# Fitting a nanobody to a Streptomyces acyl carrier protein

A tyrosine on an N-terminal helix marks this site on a Streptomyces acyl carrier protein, with a second tyrosine and an arginine nearby. Every structure and binding outcome here is computed, not measured.

Target: MDADDALEYIRTTLADLLAEVLHMDAGQLDHHLRLDHYGMDSLMAAQVLVTVHQRYGIDIPPMELLCSNGTIDDLARILYVRLGLAGQSSSAAPAGVPAQASEEKEPETASARPVA

Starting nanobody: QVQLVESGGGLVQAGGSLRLSCAASGRTFSTNAMGWFRQAPGKEREIVGAIGWDDGKTYYADSVRGRVTISRDYAQNTVYLQMNSLKPEDTAVYYCAASKVFDFELYYYPPVYSYWGQGTQVTVSS

Backbone model:
């Protein structure tokens, strides 16, 4: 996945999140239309940004979502820049596609016990 | 505020095996993934693989698929990189990294990792 694919991935992820908060299908959301068009209010914005914080470790003021931009594309670009991805070279996935290795990751260290 | 210390690097003959360790300390509860990266002289840093801290899901770069295994030890806050069938092309400085991001698809990107170790040299001789 290259840098352009990462931005599109973030857009899609945010659209899914917003669709859930707005009680809509993600395909009904225009990524360039202000979210208050769909009835987003400050409580909904706060809910979305708590989830963004939990997923990405990034704090975005609700004002930035509601006042200056308020679109899916704008939020995605903010995350893309804040994650440091905007400076990445456009290329094929840097190390290839993810291998979905088994959850059984304890072969040699099976005696080790997690303490989380 | 996570500190990462790699160990286990060294010189090994081609075809051999080596196990790297990455000990994490500090506020490790805010860490959602650990990654292993490597950088050969004159090349860009590249992912070797990553593991989700809580779910244990792993991924590996194509260049090492089938030859490496990442595992973790919760009691020691330590992640391991087991490398088998080593080739001279695996010669590099290997870095451990930690990410606060909870998003499986982004773990390939070095900027997603907030904390980095100082690296350990692995040299594979012919």
């Amino acid at each position: 996945m290259d840098a352009d694919d990462a931005l599109e991935y973030i857009r899609t992820t945010l659209a899914d999140l917003l669709a859930e908060v707005l009680h809509m299908d993600a395909g009904q959301l225009d990524h360039h239309l202000r979210l208050d068009h769909y009835g987003m209010d400050s409580l909904m914005a706060a809910q979305v940004l708590v989830t963004v914080h939990q997923r990405y470790g990034i704090d975005i003021p609700p004002m930035e979502l509601l006042c200056s931009n308020g679109t899916i594309d704008d939020l995605a670009r903010i995350l893309y820049v804040r994650l440091g991805l905007a400076g990445q070279s456009s290329s094929a996935a840097p190390a290839g596609v993810p291998a979905q290795a088994s959850e059984e990751k304890e072969p040699e260290t099976a005696s080790a016990r997690p303490v989380a | 505020q996570v500190q990462l210390v790699e160990s286990g690097g060294g010189l090994v003959q081609a075809g051999g095996s080596l196990r790297l360790s990455c000990a994490a300390s500090g506020r490790t509860f805010s860490t959602n993934a650990m990654g292993w990266f490597r950088q050969a002289p004159g090349k860009e840093r590249e992912i070797v693989g990553a593991i989700g801290w809580d779910d244990g899901k792993t991924y590996y770069a194509d260049s090492v698929r089938g030859r490496v295994t990442i595992s973790r030890d919760y009691a020691q806050n330590t992640v391991y990189l087991q490398m088998n069938s080593l080739k001279p092309e695996d010669t590099a400085v290997y870095y451990c990294a930690a990410s606060k991001v909870f998003d499986f698809e982004l773990y390939y990107y070095p900027p997603v990792y907030s904390y980095w170790g100082q690296g350990t040299q692995v040299t594979v001789s012919s």

Numbering is sequential along each chain, not by an antibody scheme. The nanobody engages mainly through CDR3, which meets the target's helical residues A6, Y9, R55 and Y56 and loop residues including G84, L85 and Q88. Mutations are always in the binder, and each design is built on and compared with the current lead, initially the starting nanobody.

## Design 1

Q: Binder Y109, in CDR3, hydrogen-bonds to the backbone of target M1 and D2 and rests against them, A6 and L85. What does Y109M do?

A: Predicted affinity is about unchanged, so the lead stays. In a different pose, methionine keeps only the A6 and L85 contacts, suggesting that nonpolar packing can suffice here.

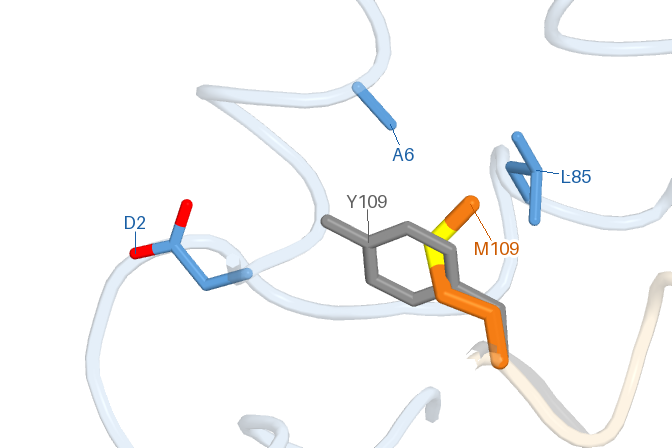
Y109M near target D2, A6 and L85, with the old side chain gray, the new one orange and target residues blue. The close-ups each come from a single predicted structure, whose polar contacts are dashed; a bond that most other predictions lack is treated as absent in the text.

## Design 2

Q: G56 (CDR2) has no regular target contact, F102 (CDR3) lies against target R55 with a backbone hydrogen bond, and Y109 covers the target's N-terminus. How does G56R+F102Y+Y109T fare?

A: It underperforms badly in silico, with no reliable pose. Threonine may be too short to span target A6 and L85, but any of the mutations could be responsible.

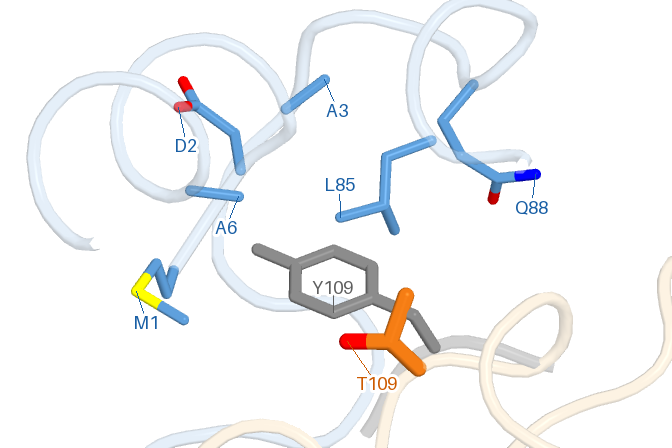
Y109T overlaid on the earlier pose, near target M1, D2, A6 and L85.

## Design 3

Q: T58 (CDR2) grazes target A99 and Q100, while in CDR3 Y108 meets target P94 and V112 brushes L83 and L85. What follows from T58I+Y108V+V112F?

A: The modelled interface deteriorates sharply, and placement becomes uncertain. Phenylalanine might crowd position 112, though its effect is not isolated.

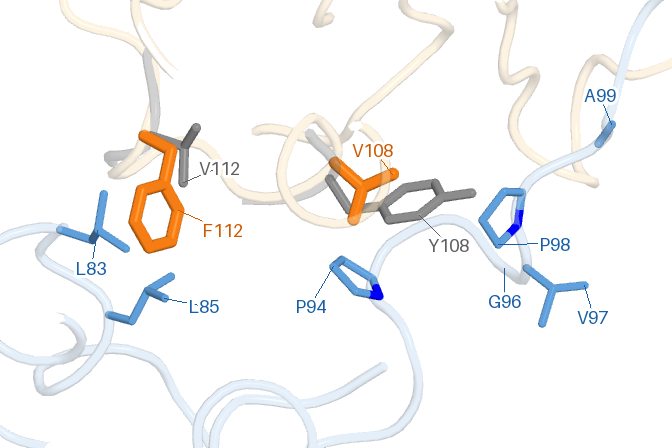
Y108V and V112F overlaid on the earlier pose, near target L83, L85 and P94.

## Design 4

Q: Y59 (CDR2) has no lasting contact, Y109 reaches target A6 and L85, and P110 (CDR3) skims target Q88. What about Y59R+Y109D+P110L?

A: This is expected to be a much weaker binder, without a dependable pose. A charge against the nonpolar A6 and L85 is one plausible cause.

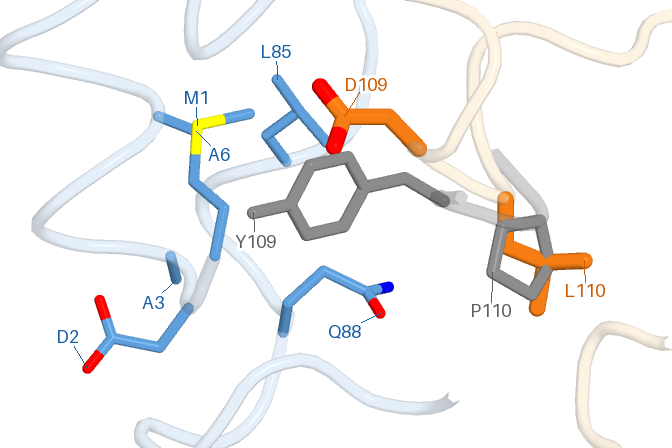
Y109D and P110L overlaid on the earlier pose, near target A6, L85 and Q88.

## Design 5

Q: Binder V112 only brushes target L83 and L85. What does V112I change?

A: The design performs about equally in silico and is not kept. The pose differs, but isoleucine makes the same glancing contact, so its extra carbon apparently adds little.

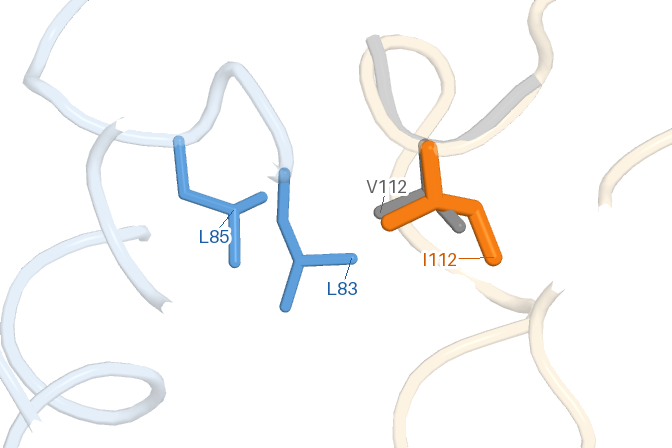
V112I beside target L83 and L85, with the old binder overlaid on the new pose.

## Design 6

Q: F29 (CDR1) has no regular contact, F102 lies against target R55, and E105 (CDR3) rests on target Y9. How does F29S+F102A+E105G fare?

A: The modelled interface improves, and all three mutations enter the current lead. In a new pose, A102 keeps both the packing and the backbone hydrogen bond with R55, so the ring seems unnecessary. G105 hydrogen-bonds to Y9 through its backbone, while S29 stays out of contact. Glycine's flexibility may let the loop settle against Y9, but no single mutation can be credited.

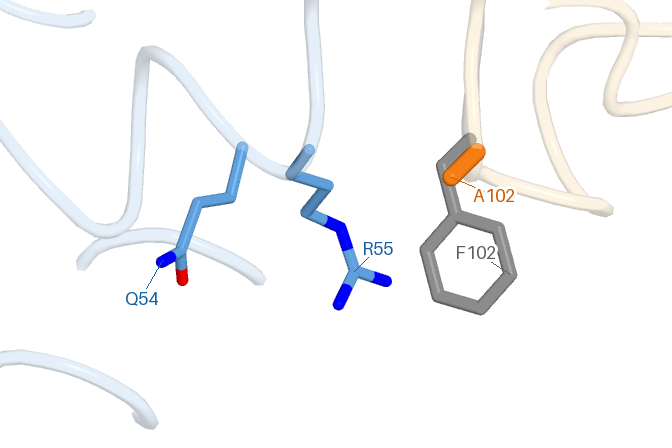
F102A beside target Q54 and R55, with the old binder overlaid on the new pose.

## Design 7

Q: In the lead's CDR3, V101 contacts target Y56, L106 contacts Y9 and Y56, and Y108 now touches M1. What does V101D+L106E+Y108F do?

A: Predicted affinity is far lower, and no convincing pose emerges. Carboxylates are probably poor substitutes for nonpolar side chains against tyrosine rings, although the mutations are not tested separately.

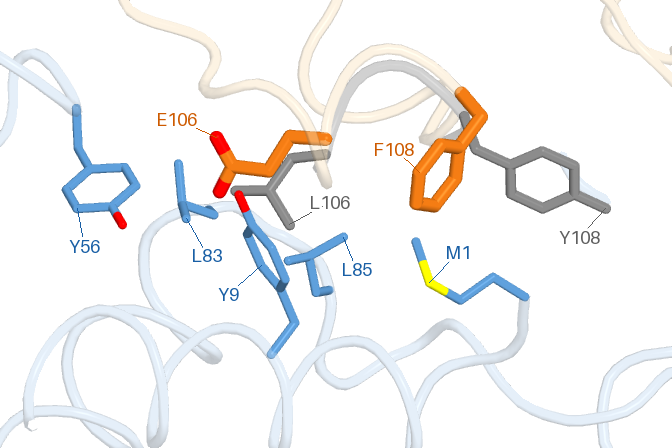
Y108F and L106E overlaid on the earlier pose, near target M1, Y9 and Y56.

## Design 8

Q: Binder T31, in CDR1, makes no consistent target contact. What comes of T31I?

A: The modelled interface is neither clearly better nor worse, and the lead stands. The pose differs, yet isoleucine also finds no partner, which may explain the indifference.

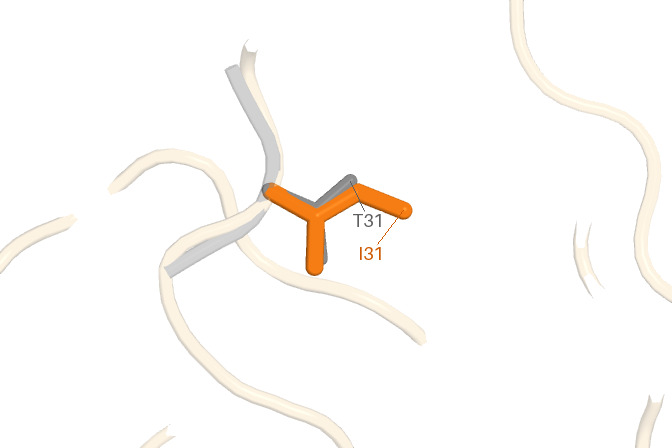
T31I, with no target residue close enough to draw.

## Design 9

Q: Y108 touches target M1, and P110 grazes Q88. Y109 lies on target M1, A6 and L85, hydrogen-bonding to the D2 and A6 backbone. How does Y108L+Y109D+P110G fare?

A: It falls far behind the lead in silico, with no trustworthy pose. Y109D also appears in design 4, raising suspicion of that charge without proving it responsible.

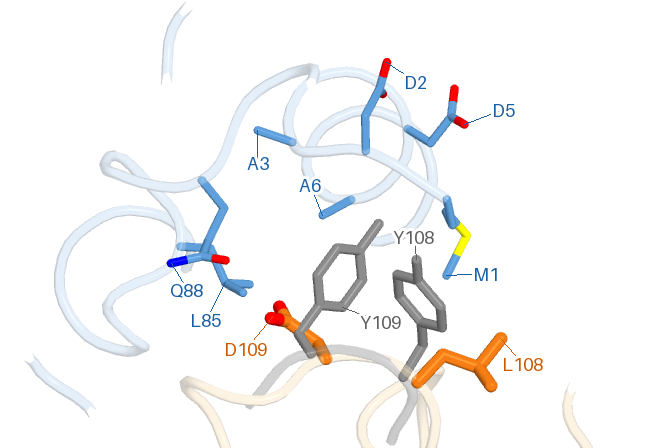
Y109D and Y108L overlaid on the earlier pose, near target M1, D2, A6 and L85.

## Design 10

Q: Binder D103, in CDR3, hydrogen-bonds to target Y9 and Y56 and nestles against both and R55. What does D103L do?

A: Predicted affinity is much lower, and the binder cannot be placed reliably. Leucine has a similar branched shape but cannot hydrogen-bond through its side chain, so shape alone seems insufficient.

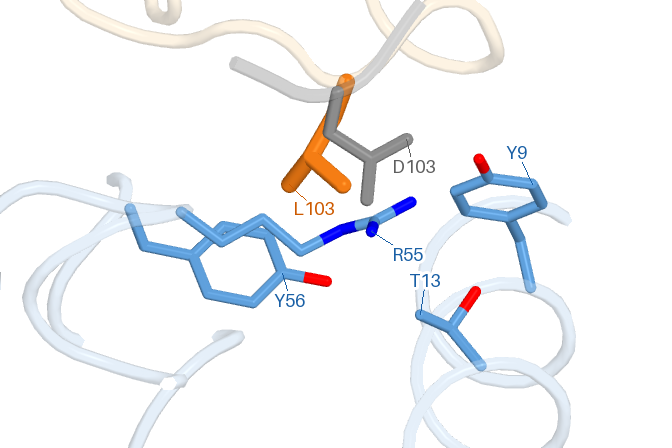
D103L overlaid on the earlier pose, near target Y9, T13, R55 and Y56.

## Design 11

Q: With D103 linking the same two target tyrosines, what does D103N do?

A: The modelled interface deteriorates severely, leaving no clear pose. Asparagine is polar and nearly the same size, but swaps one oxygen for an NH2 group and loses the charge. The site probably favors a carboxylate, which can accept hydrogen bonds from both tyrosines beside the positive R55.

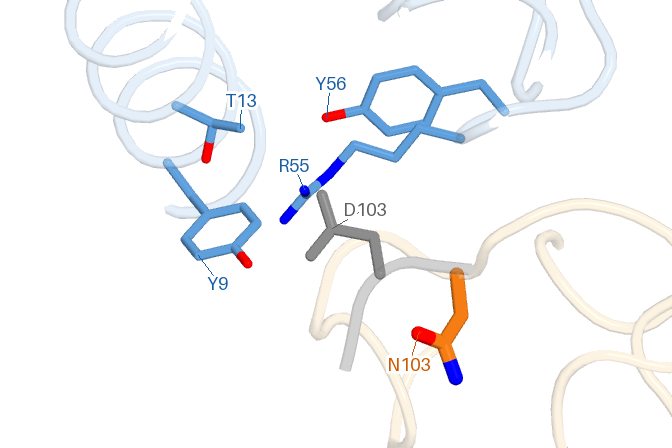
D103N overlaid on the earlier pose, near target Y9, T13, R55 and Y56.

## Design 12

Q: D103 sits among target Y9, R55 and Y56. How does D103F fare?

A: It is expected to be a far weaker binder, and its pose is uncertain. Whatever ring packing phenylalanine offers apparently cannot replace the carboxylate.

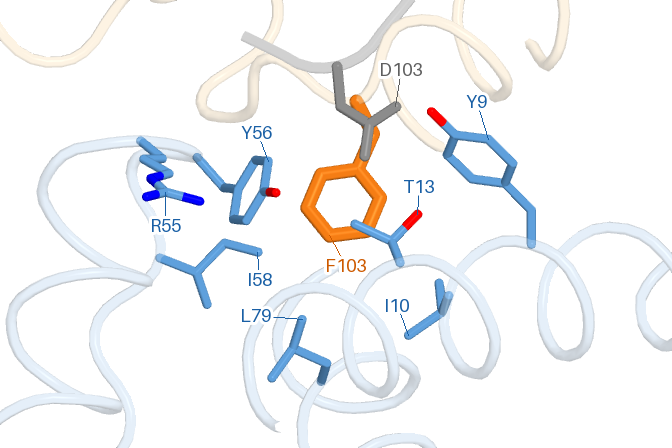
D103F with target Y9, I10, T13, R55 and Y56.

## Design 13

Q: Binder P110 makes only glancing contact with target Q88. What follows from P110E?

A: Predicted affinity holds about level, and the proline stays. The pose differs and glutamate has no regular partner, suggesting a peripheral position that tolerates charge.

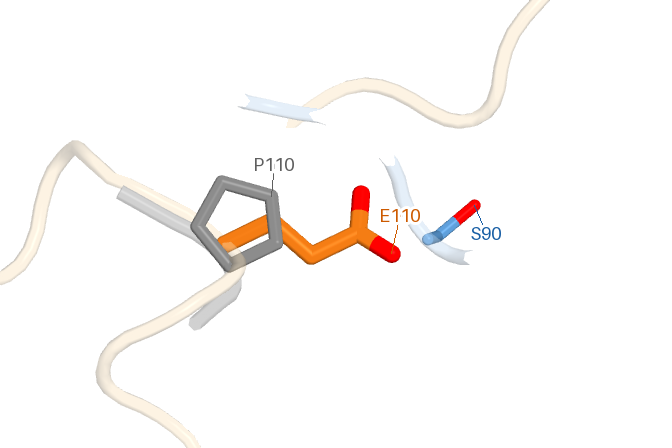
P110E near target S90, with the old binder overlaid on the new pose.

## Design 14

Q: D103 bonds to target Y9 and Y56, Y109 covers target A6 and L85, and Y115 (CDR3) has no lasting contact. What about D103S+Y109I+Y115D?

A: The design underperforms heavily in silico and lacks a credible pose. Losing the carboxylate could alone explain this, so little is learned about the other mutations.

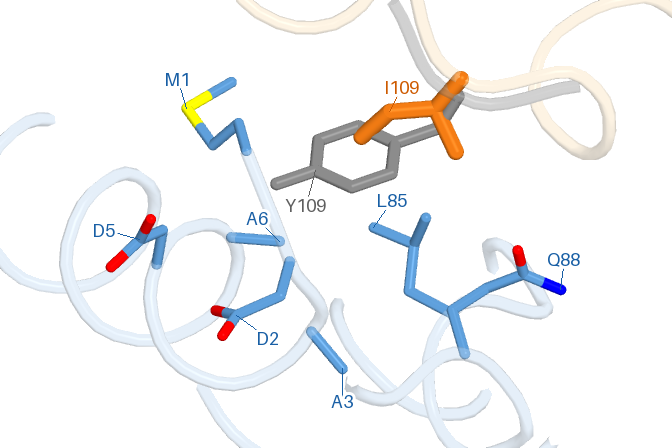
Y109I overlaid on the earlier pose, near target M1, D2, A6 and L85.

## Design 15

Q: G105 bonds through its backbone to target Y9, Y108 touches M1, and P111 (CDR3) rests on target G84 and Q88. What does G105A+Y108F+P111I do?

A: Much weaker binding is predicted, with no settled pose. Glycine and proline strongly influence backbone shape, so replacing them may distort the loop, though the cause is unresolved.

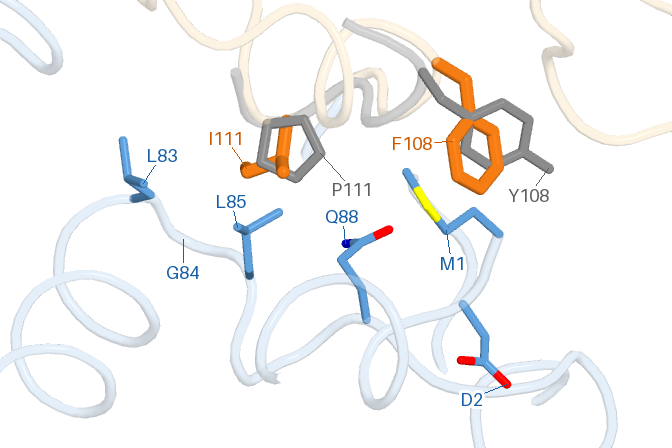
P111I and Y108F overlaid on the earlier pose, near target M1, G84, L85 and Q88.

## Design 16

Q: Binder Y108 lies against target M1. How does Y108R fare?

A: It outperforms the current lead in silico and replaces it. The pose shifts, arginine makes no consistent target contact, and binder Y109 also loses touch with M1. The contacts do not explain the gain.

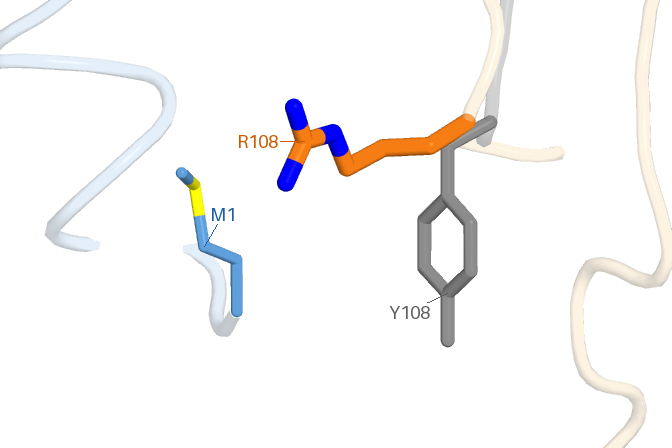
Y108R with target M1.

## Design 17

Q: A102 bonds to the backbone of target R55, D103 links target Y9 and Y56, and R108 has no regular partner. What comes of A102S+D103L+R108Y?

A: Predicted affinity is far lower, and no reliable pose is found. D103L was damaging alone and R108Y undoes design 16, so the serine cannot be judged.

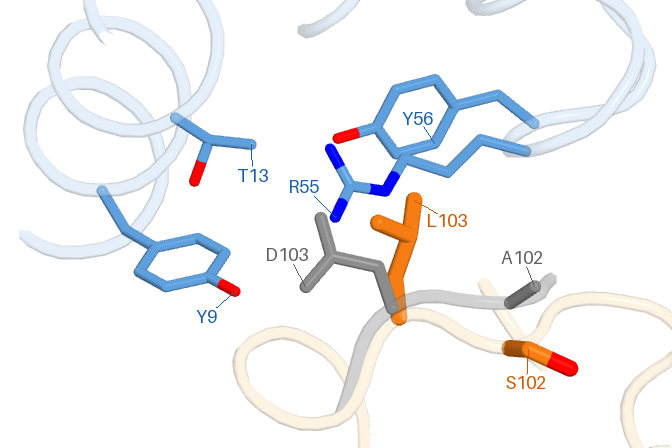
D103L and A102S overlaid on the earlier pose, near target Y9, T13, R55 and Y56.

## The final design

Design 16 is the best overall, carrying F29S+F102A+E105G+Y108R. It is expected to be a much stronger binder than the starting nanobody, though confidence in its modelled interface is only moderate.

Final nanobody: QVQLVESGGGLVQAGGSLRLSCAASGRTSSTNAMGWFRQAPGKEREIVGAIGWDDGKTYYADSVRGRVTISRDYAQNTVYLQMNSLKPEDTAVYYCAASKVADFGLYRYPPVYSYWGQGTQVTVSS

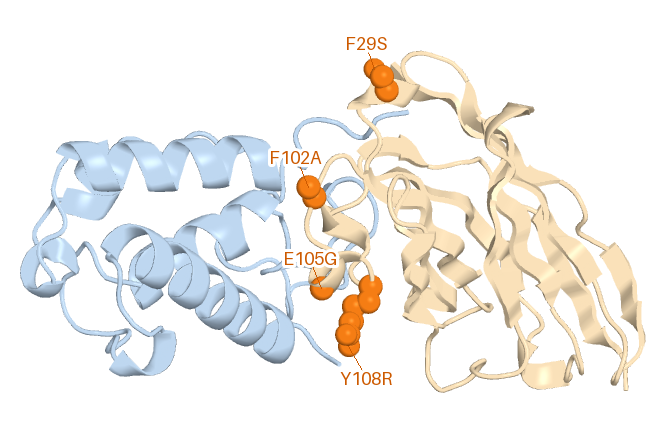
The final complex, with the target pale blue, the binder pale orange and the mutated side chains as orange spheres.

## What this target wants

Above all, the predictions favor aspartate at binder position 103, hydrogen-bonded to target Y9 and Y56 beside R55. Leucine, asparagine and phenylalanine there each sharply lower predicted affinity.

Around it, the best model has nonpolar V101 and L106 against the target tyrosines, and small A102 and G105 making backbone hydrogen bonds to target R55 and Y9, respectively. Position 109 appears to need a sizeable side chain, tyrosine or methionine, over target A6 and L85, while P111 covers target G84, L85 and Q88. Arginine is favored over tyrosine at 108, for reasons that remain unclear.

Binder positions 31, 110 and 112 each tolerate the single mutation tried, without predicted gain. Avoid replacing D103, and be wary of acidic residues at 101, 106 and 109 or of changing G105 and P111, although those warnings rest only on combined mutations.